Nanobody variants against a putative pterin-4-alpha-carbinolamine dehydratase

Target, a putative pterin-4-alpha-carbinolamine dehydratase: MKDNQLVHLQQGNCKPCEGGVAPLKRNEFQPYLDAISGWNAVDEKKIEKDFKFKNFKEALAFVDKVGEIAEKEGHHPDMYLHGWNKVKLTLSTHAIGGLSINDFILAAKVDQQSTITTLT

Starting binder and first template: EVQLVESGGGLVQPGGSLTLSCAASGFTFGGYVFAWYRQAPGKKRELVAGIISDGTTKYMDSVKGRFTISRDNAKNSVYLQMNSLRAEDTAVYYCAAIYSTIKELGYWGQGTLVTVSS

Structure prediction before any mutation:
């Protein structure tokens, strides 16, 4: 079930990928992508999601929280804060030139943070 | 079938304490943001506290320092420890499970009444 896969990603820990390990192919990463919502694969090498917030202050706070998660996990997204209240996140694993489970682990943790940040 | 069942409500004096429990069944517990909401007579339902799987919490200002939300993944349960209760805390308290990526796909319990009165 997708809820079980989502929980698996949320509880995972990012680990360094060694060079020479092949990136996940579409059939391998698709179950992870299906478990998270609103993320799109680009060229089968990265995933992206757009987030919108109430205002600039909330968007900036979200970027800071994502930064804390990224430092703890040792896996860092590209973060694009723009349009005063919008953030685009892009995840890939540069060491292997594509997607690893780390990208999906981080995405799942970011989604929880986004939800509690905007909870009212 | 998804179910959230609240318990632990009752009558308590000002300054007293209660622990609310929310038992979740029928879904994978960790995939959701859990929250307690309350609704007093004549008022809109309001967020009291929320919690995600890594333990990050959120509280409304009026309950900070008095209420503590927690979760026990092994028991599929969410708790609200309420201390230093005041008359204005009187309300029906609802447990909610909000899907971590789409807050409008939430599940709600039927509520448990907390009355704070002399």
């Amino acid at each position: 079930m997708k809820d079980n896969q989502l929980v698996h990603l949320q509880q995972g820990n990012c680990k360094p990928c060694e060079g020479g390990v092949a990136p996940l192919k579409r059939n391998e990463f698709q179950p992870y992508l299906d478990a998270i919502s609103g993320w799109n694969a680009v060229d089968e090498k990265k995933i992206e999601k757009d987030f919108k917030f109430k205002n600039f202050k909330e968007a900036l706070a979200f970027v800071d929280k994502v930064g804390e998660i990224a430092e703890k996990e040792g896996h860092h997204p590209d973060m694009y804060l723009h349009g005063w209240n919008k953030v685009k996140l892009t995840l890939s694993t540069h060491a292997i030139g594509g997607l690893s489970i780390n990208d999906f682990i981080l995405a799942a943790k970011v989604d929880q943070q986004s939800t509690i940040t905007t909870l009212t | 079938e998804v179910q959230l069942v609240e318990s632990g409500g009752g009558l308590v004096q000002p300054g007293g304490s209660l622990t609310l429990s929310c038992a979740a069944s029928g879904f994978t517990f960790g995939g959701y943001v859990f929250a307690w909401y309350r609704q007093a007579p004549g008022k809109k339902r309001e967020l009291v506290a929320g919690i995600i799987s890594d333990g990050t919490t959120k509280y409304m200002d009026s309950v900070k320092g008095r209420f503590t939300i927690s979760r026990d993944n092994a028991k599929n349960s969410v708790y609200l420890q309420m201390n230093s209760l005041r008359a204005e805390d009187t309300a029906v308290y609802y447990c909610a499970a909000i899907y971590s990526t789409i807050k409008e796909l939430g599940y709600w319990g039927q509520g448990t009444l907390v009355t704070v009165s002399s």

All structures and binding effects described here are computed predictions, not measurements.

T57F, in CDR2, is predicted to be very damaging. Thr57 only grazes target Ile116, and with phenylalanine there the binder cannot be placed reliably. So slight a contact does not explain the loss.

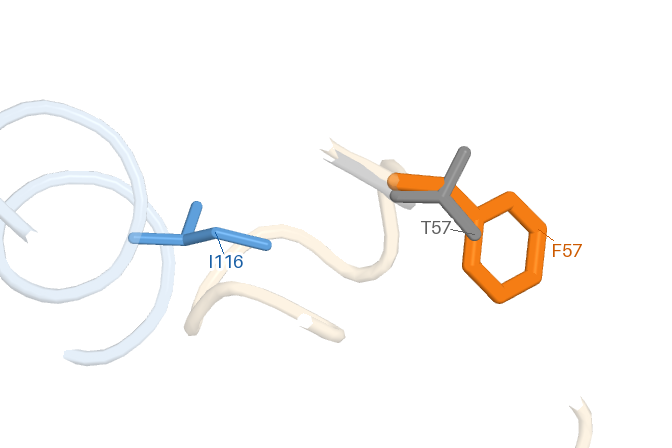
T57F overlaid on the template's pose near target Ile116, with the old side chain gray, the new one orange and target residues blue. Each close-up shows one of several predicted models, with close polar atoms joined by dashes; some don't hold up in repeat predictions, and the text doesn't count them.

T101G with I102N, in CDR3, is predicted to strengthen binding greatly. Thr101 rests against target Ser37 and Asp111, whereas Gly101 hydrogen-bonds through its backbone to target Lys49 and Thr115. Asn102 turns a faint contact with target Ser37 into a hydrogen bond, and binder Tyr99, Ser100 and Lys103 gain bonds to the target backbone. Glycine may let the loop settle closer, though the two changes are not tested separately. This variant becomes the template.

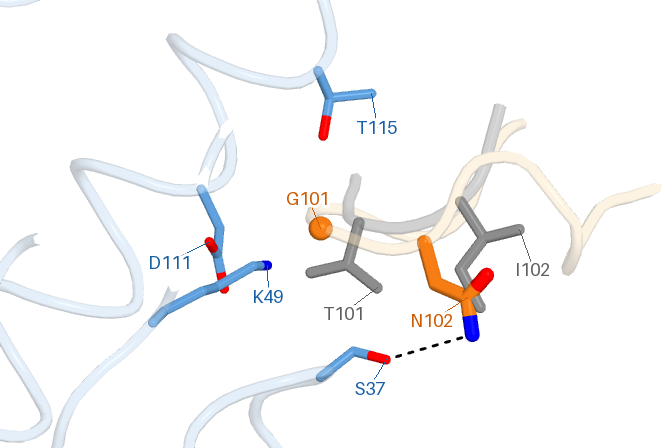
T101G and I102N with target Ser37, Lys49, Asp111 and Thr115.

G31F with Y32N, in CDR1, is predicted to weaken binding severely. In the template, Gly31 skims target Leu6, Val7 and Gln10, while Tyr32 lies against target Asp3 and hydrogen-bonds to it. The variant has no dependable pose, so crowding at 31 and loss of the tyrosine contact remain possibilities only.

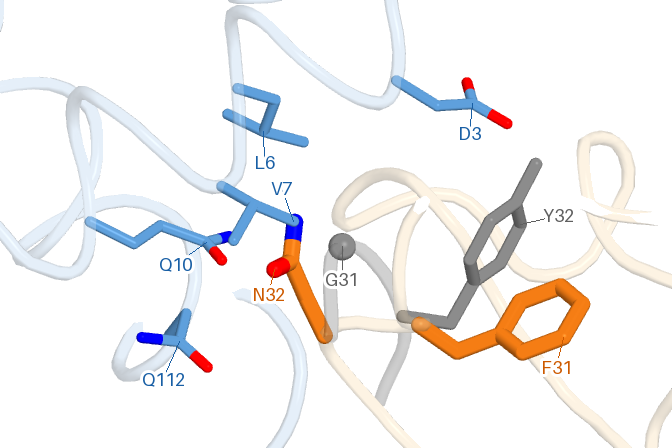
G31F and Y32N overlaid on the template's pose near target Asp3, Leu6, Val7 and Gln10.

Combining I98A and Y99F in CDR3 is predicted to be highly damaging. Ile98 contacts target Leu119, and Tyr99 meets target Lys2 and Leu6 while hydrogen-bonding to the backbone of target Ala35. The changes remove hydrophobic surface and a hydroxyl. Either could matter, but the modelled complex is too uncertain to say.

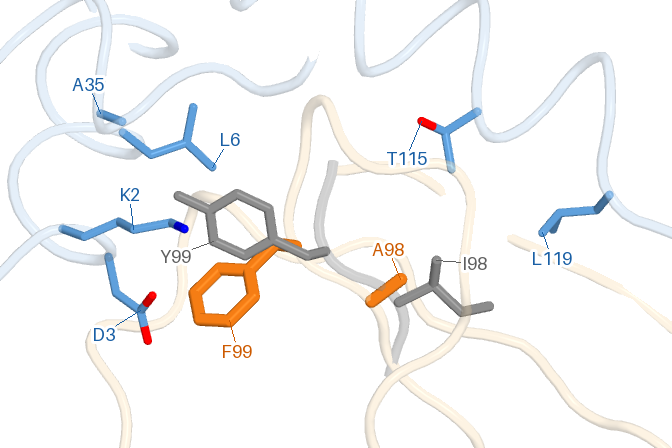
I98A and Y99F overlaid on the template's pose near target Lys2, Leu6, Ala35 and Leu119.

For K58Q with G101H, the prediction is much weaker binding. Gln58 stays against target Ile116 but trades the lysine's hydrogen bonds to the backbone of target Thr117 and Leu119 for one to target Gln113. His101 touches target Ser37 and lacks the glycine's backbone bonds. CDR2 and CDR3 thus both give up likely anchors.

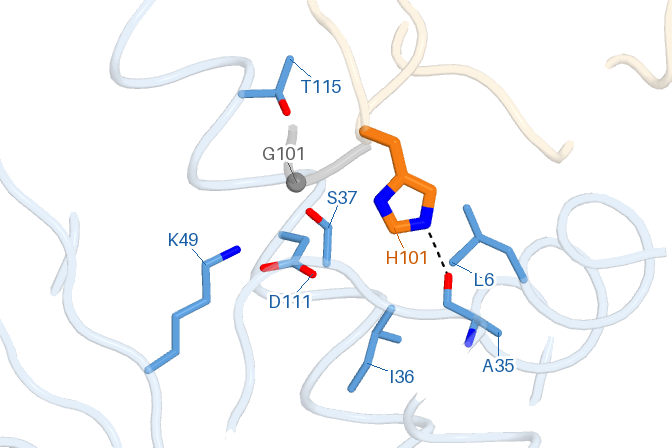
G101H with target Ser37, Lys49 and Thr115.

G31F with S100T is predicted to weaken binding sharply. Phe31 reaches target Asp3 and Leu6, and Thr100 presses on target Asp111 and Gln112 without the serine's hydrogen bond to the latter's backbone. Binder Gly101 and Asn102 lose their bonds to target Lys49 and Ser37, suggesting that added bulk displaces CDR3.

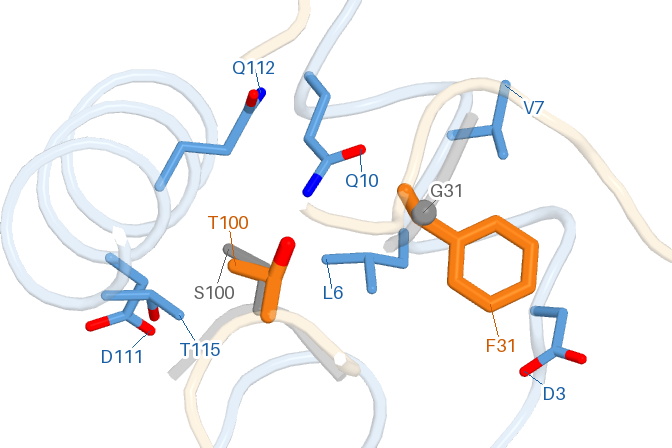
G31F and S100T with target Asp3, Leu6, Asp111 and Gln112.

The CDR2 pair I51F and T56H is predicted to be very damaging. Both original residues brush target Ile116, and Thr56 also brushes target Gln113. No reliable pose emerges with the larger rings, and these marginal contacts do not reveal why.

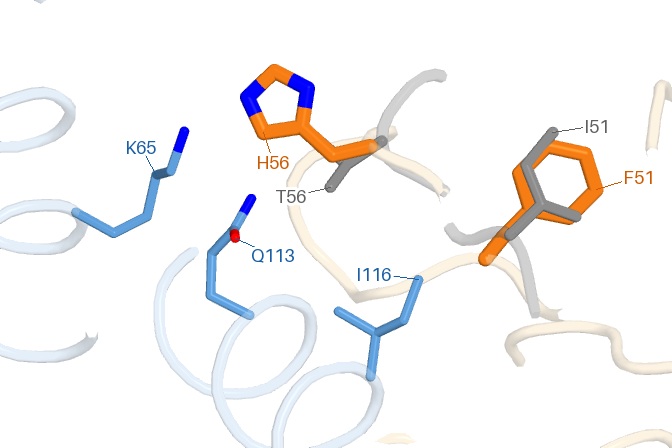
I51F and T56H overlaid on the template's pose near target Lys65, Gln113 and Ile116.

T28A with I51M is predicted to be tolerated, with little net effect. Ala28 sits against target Asp3 and Asn4, giving up the threonine's hydrogen bond to Asn4 and contact with target Val7. Met51, like isoleucine, hardly meets target Ile116, which binder Thr56 now contacts. The lost bond appears dispensable, and the template stays as it is.

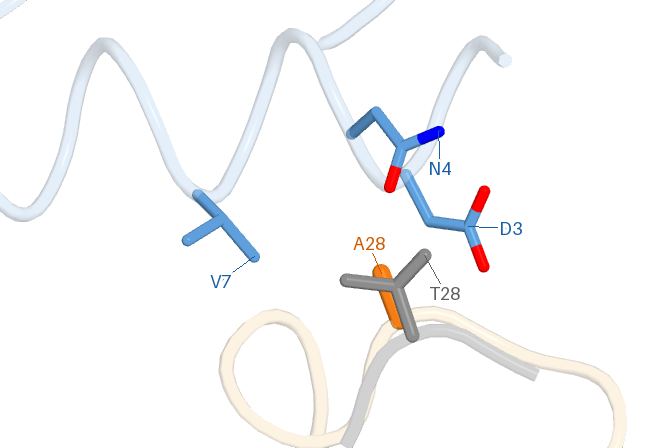
T28A with target Asp3, Asn4 and Val7.

Y99R with S100A is predicted to be advantageous. Arg99 keeps the tyrosine's contact with target Leu6 and its bond to the backbone of target Ala35, and adds a salt bridge to target Asp3. Ala100 nestles against target Gln112 instead of bonding to its backbone. The charge pairing plausibly outweighs the contacts that binder Thr28 and Asn102 lose with target Val7 and Ser37, although alanine may also contribute. Both changes enter the template.

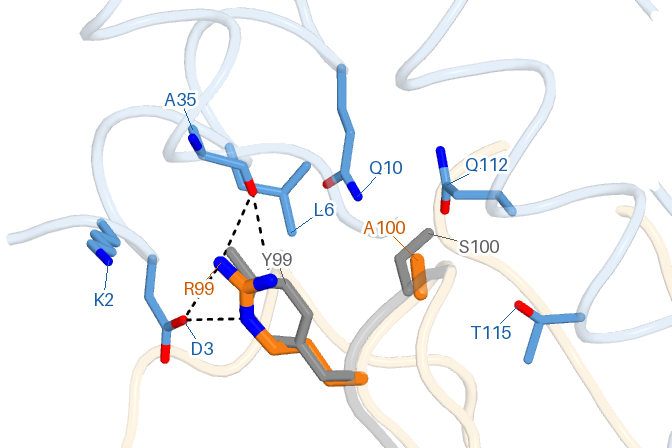
Y99R and S100A with target Asp3, Leu6, Ala35 and Gln112.

T57I with A100F is predicted to weaken binding greatly. Position 57 remains peripheral, while Phe100 spreads across target Gln10, Gln112 and Thr115. Binder Asp54 and Thr56 gain hydrogen bonds to target Gln113, but binder Lys58, Ile98 and Arg99 all shed contacts. The ring may wedge the partners out of register.

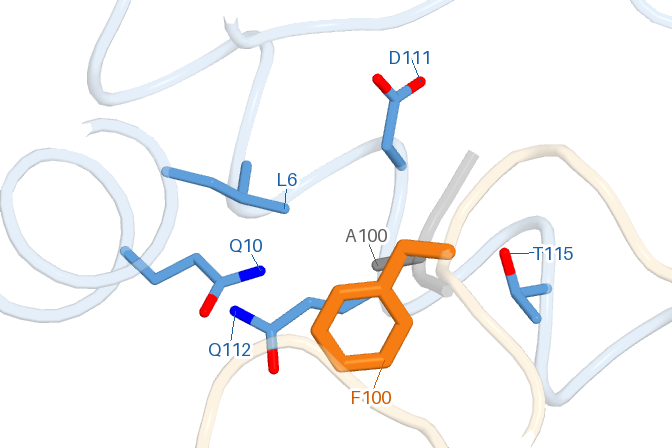
A100F with target Gln10, Gln112 and Thr115.

G31A alone is predicted to strengthen binding. Where glycine only skims the target's N-terminal helix, alanine rests on target Asp3, probably filling a small gap with its methyl group. Binder Asn102 regains its bond to target Ser37, while binder Lys103 lets go of target Thr118. Ala31 joins the template.

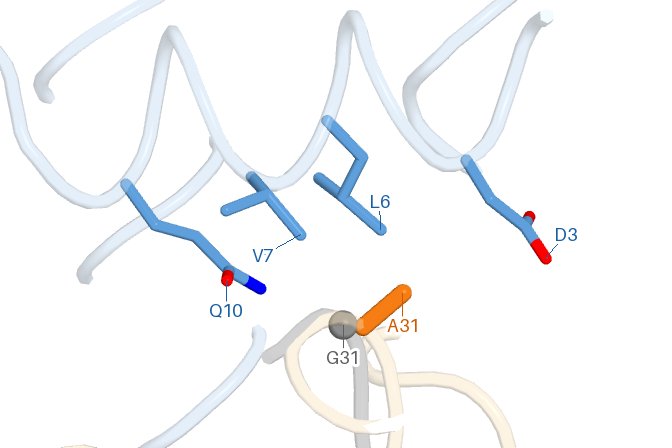
G31A with target Asp3, Leu6, Val7 and Gln10.

G30T with A31L is predicted to be damaging. Position 30, previously marginal, gains a backbone hydrogen bond to target Gln112, and Leu31 extends beyond target Asp3 to Leu6 and Val7. However, binder Ser53 loses its bond to target Gln112, and binder Thr28 and Arg99 lose contact with target Asp3 and Leu6, respectively. The new contacts seem to compete with existing ones.

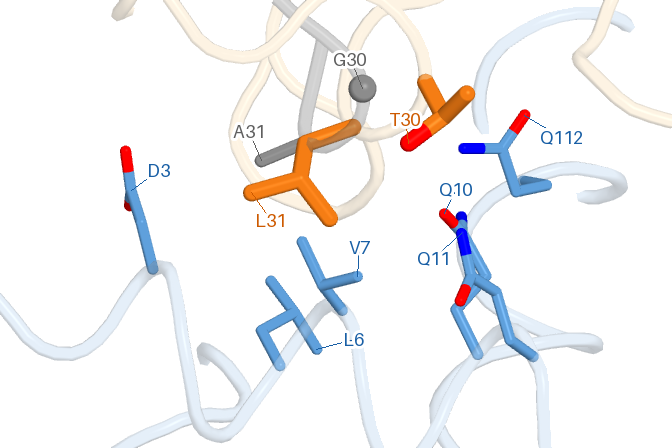
G30T and A31L with target Asp3, Leu6, Val7 and Gln112.

With S53R and G101A, binding is predicted to weaken. Arg53 reaches target Gln10 and Gln11, bonding to target Gln112 through its backbone where serine uses its side chain. Ala101 lacks the glycine's bonds to target Lys49 and Thr115, and binder Arg99 parts from target Leu6 and Ala35. Even a methyl may be too much at 101, though the change is not isolated.

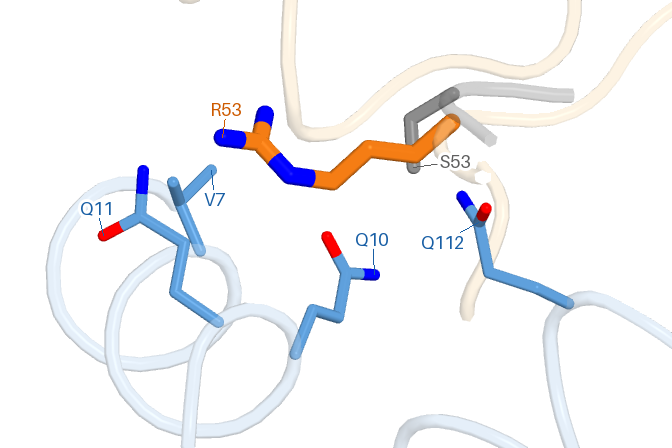
S53R with target Gln10, Gln11 and Gln112.

A31L with L105E is predicted to be damaging. Leu31 again covers target Asp3, Leu6 and Val7, and binder Thr28 and Arg99 again lose contacts. Leu105 lightly touches target Leu119, whereas Glu105 finds no lasting partner. The repeated pattern suggests that leucine is too large at 31.

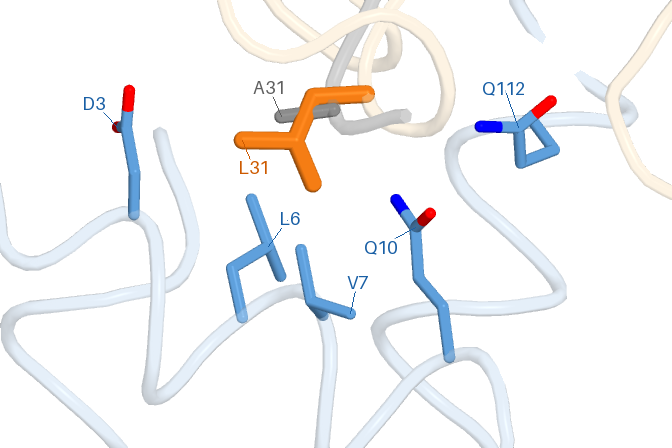
A31L with target Asp3, Leu6 and Val7.

S53N with G101Y is predicted to weaken binding severely. Asn53 hydrogen-bonds to target Gln10 and, through its backbone, to target Gln112. Tyr101 merely grazes target Thr115, and the glycine's bonds disappear along with those from binder Arg99 and Asn102 to target Ala35 and Ser37. This fits a CDR3 that needs a close backbone approach.

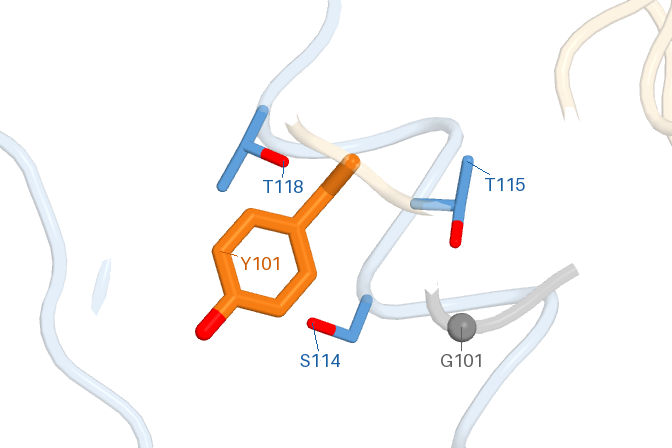
G101Y near target Ser114, Thr115 and Thr118, with the template overlaid on the variant's pose.

G30R is predicted to be tolerated, leaving binding about the same. Glycine scarcely reaches target Val7 and Gln10, while arginine leans on Val7. The position probably lies at the rim, with room for a long side chain. The template keeps Gly30.

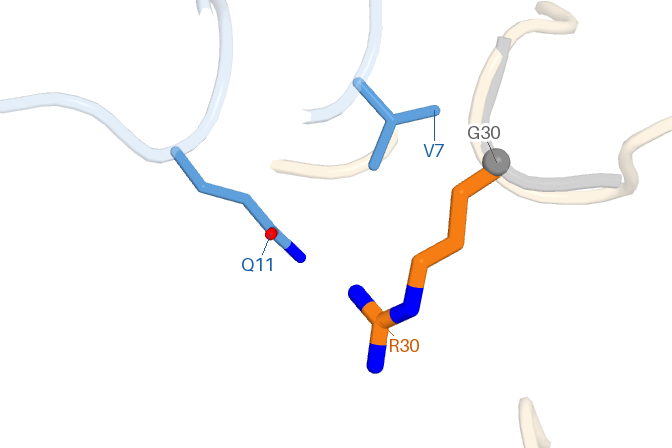
G30R with target Val7 and Gln11.

A31M with R99N is predicted to be highly damaging. Met31 leaves target Asp3 for target Gln10 and Ala108. Asn99, shorter and uncharged, loses the arginine's salt bridge, its contact with target Leu6 and its bonds to the backbone of target Lys2 and Ala35. Binder Gly101 also loses its bond to target Lys49, so both loops appear to shift.

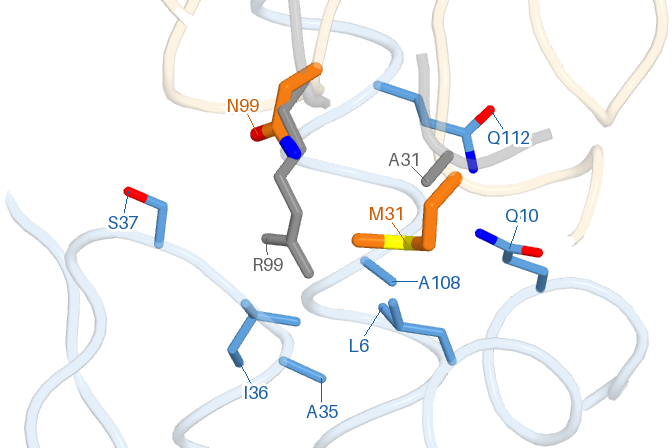
A31M and R99N with target Leu6, Gln10, Ala35 and Ala108.

The best design overall carries G31A, Y99R, S100A, T101G and I102N. It is predicted to bind far better than the starting binder, with a confidently modelled interface.

Final sequence: EVQLVESGGGLVQPGGSLTLSCAASGFTFGAYVFAWYRQAPGKKRELVAGIISDGTTKYMDSVKGRFTISRDNAKNSVYLQMNSLRAEDTAVYYCAAIRAGNKELGYWGQGTLVTVSS

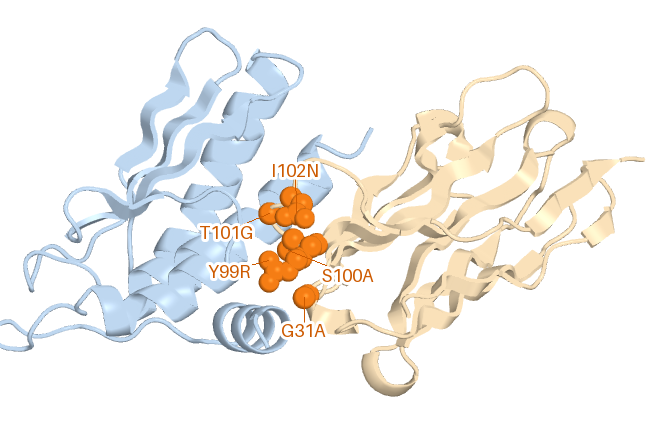
The final complex, with the target pale blue, the binder pale orange and side chains that differ from the start as orange spheres.

Against this target, the predictions favor a close-fitting CDR3. It has arginine at 99 to pair with target Asp3 and bond to the target backbone, a small residue at 100 against target Gln112, glycine at 101 to approach target Lys49 and Thr115, and a polar asparagine at 102 for target Ser37. In CDR1, alanine at 31 suits the space beside target Asp3, while 28 and 30 appear more permissive.

The target's C-terminal stretch is held in the model by hydrophobic and aromatic binder residues: Val33 and Ile98 on target Thr115, Ile52 on target Gln112 and Ile116, and Tyr37 and Leu47 on target Thr120. Binder Ser53 adds a hydrogen bond to target Gln112, and binder Lys58 bonds to the nearby target backbone.

The predictions disfavor any side chain at binder position 101, bulk at 31 or 100, aromatic rings at 57 and perhaps 51 or 56, and shortening Lys58 or Arg99. Most of these cautions rest on paired changes, but they share a pattern: a larger side chain often gains contacts of its own while its neighbors lose theirs.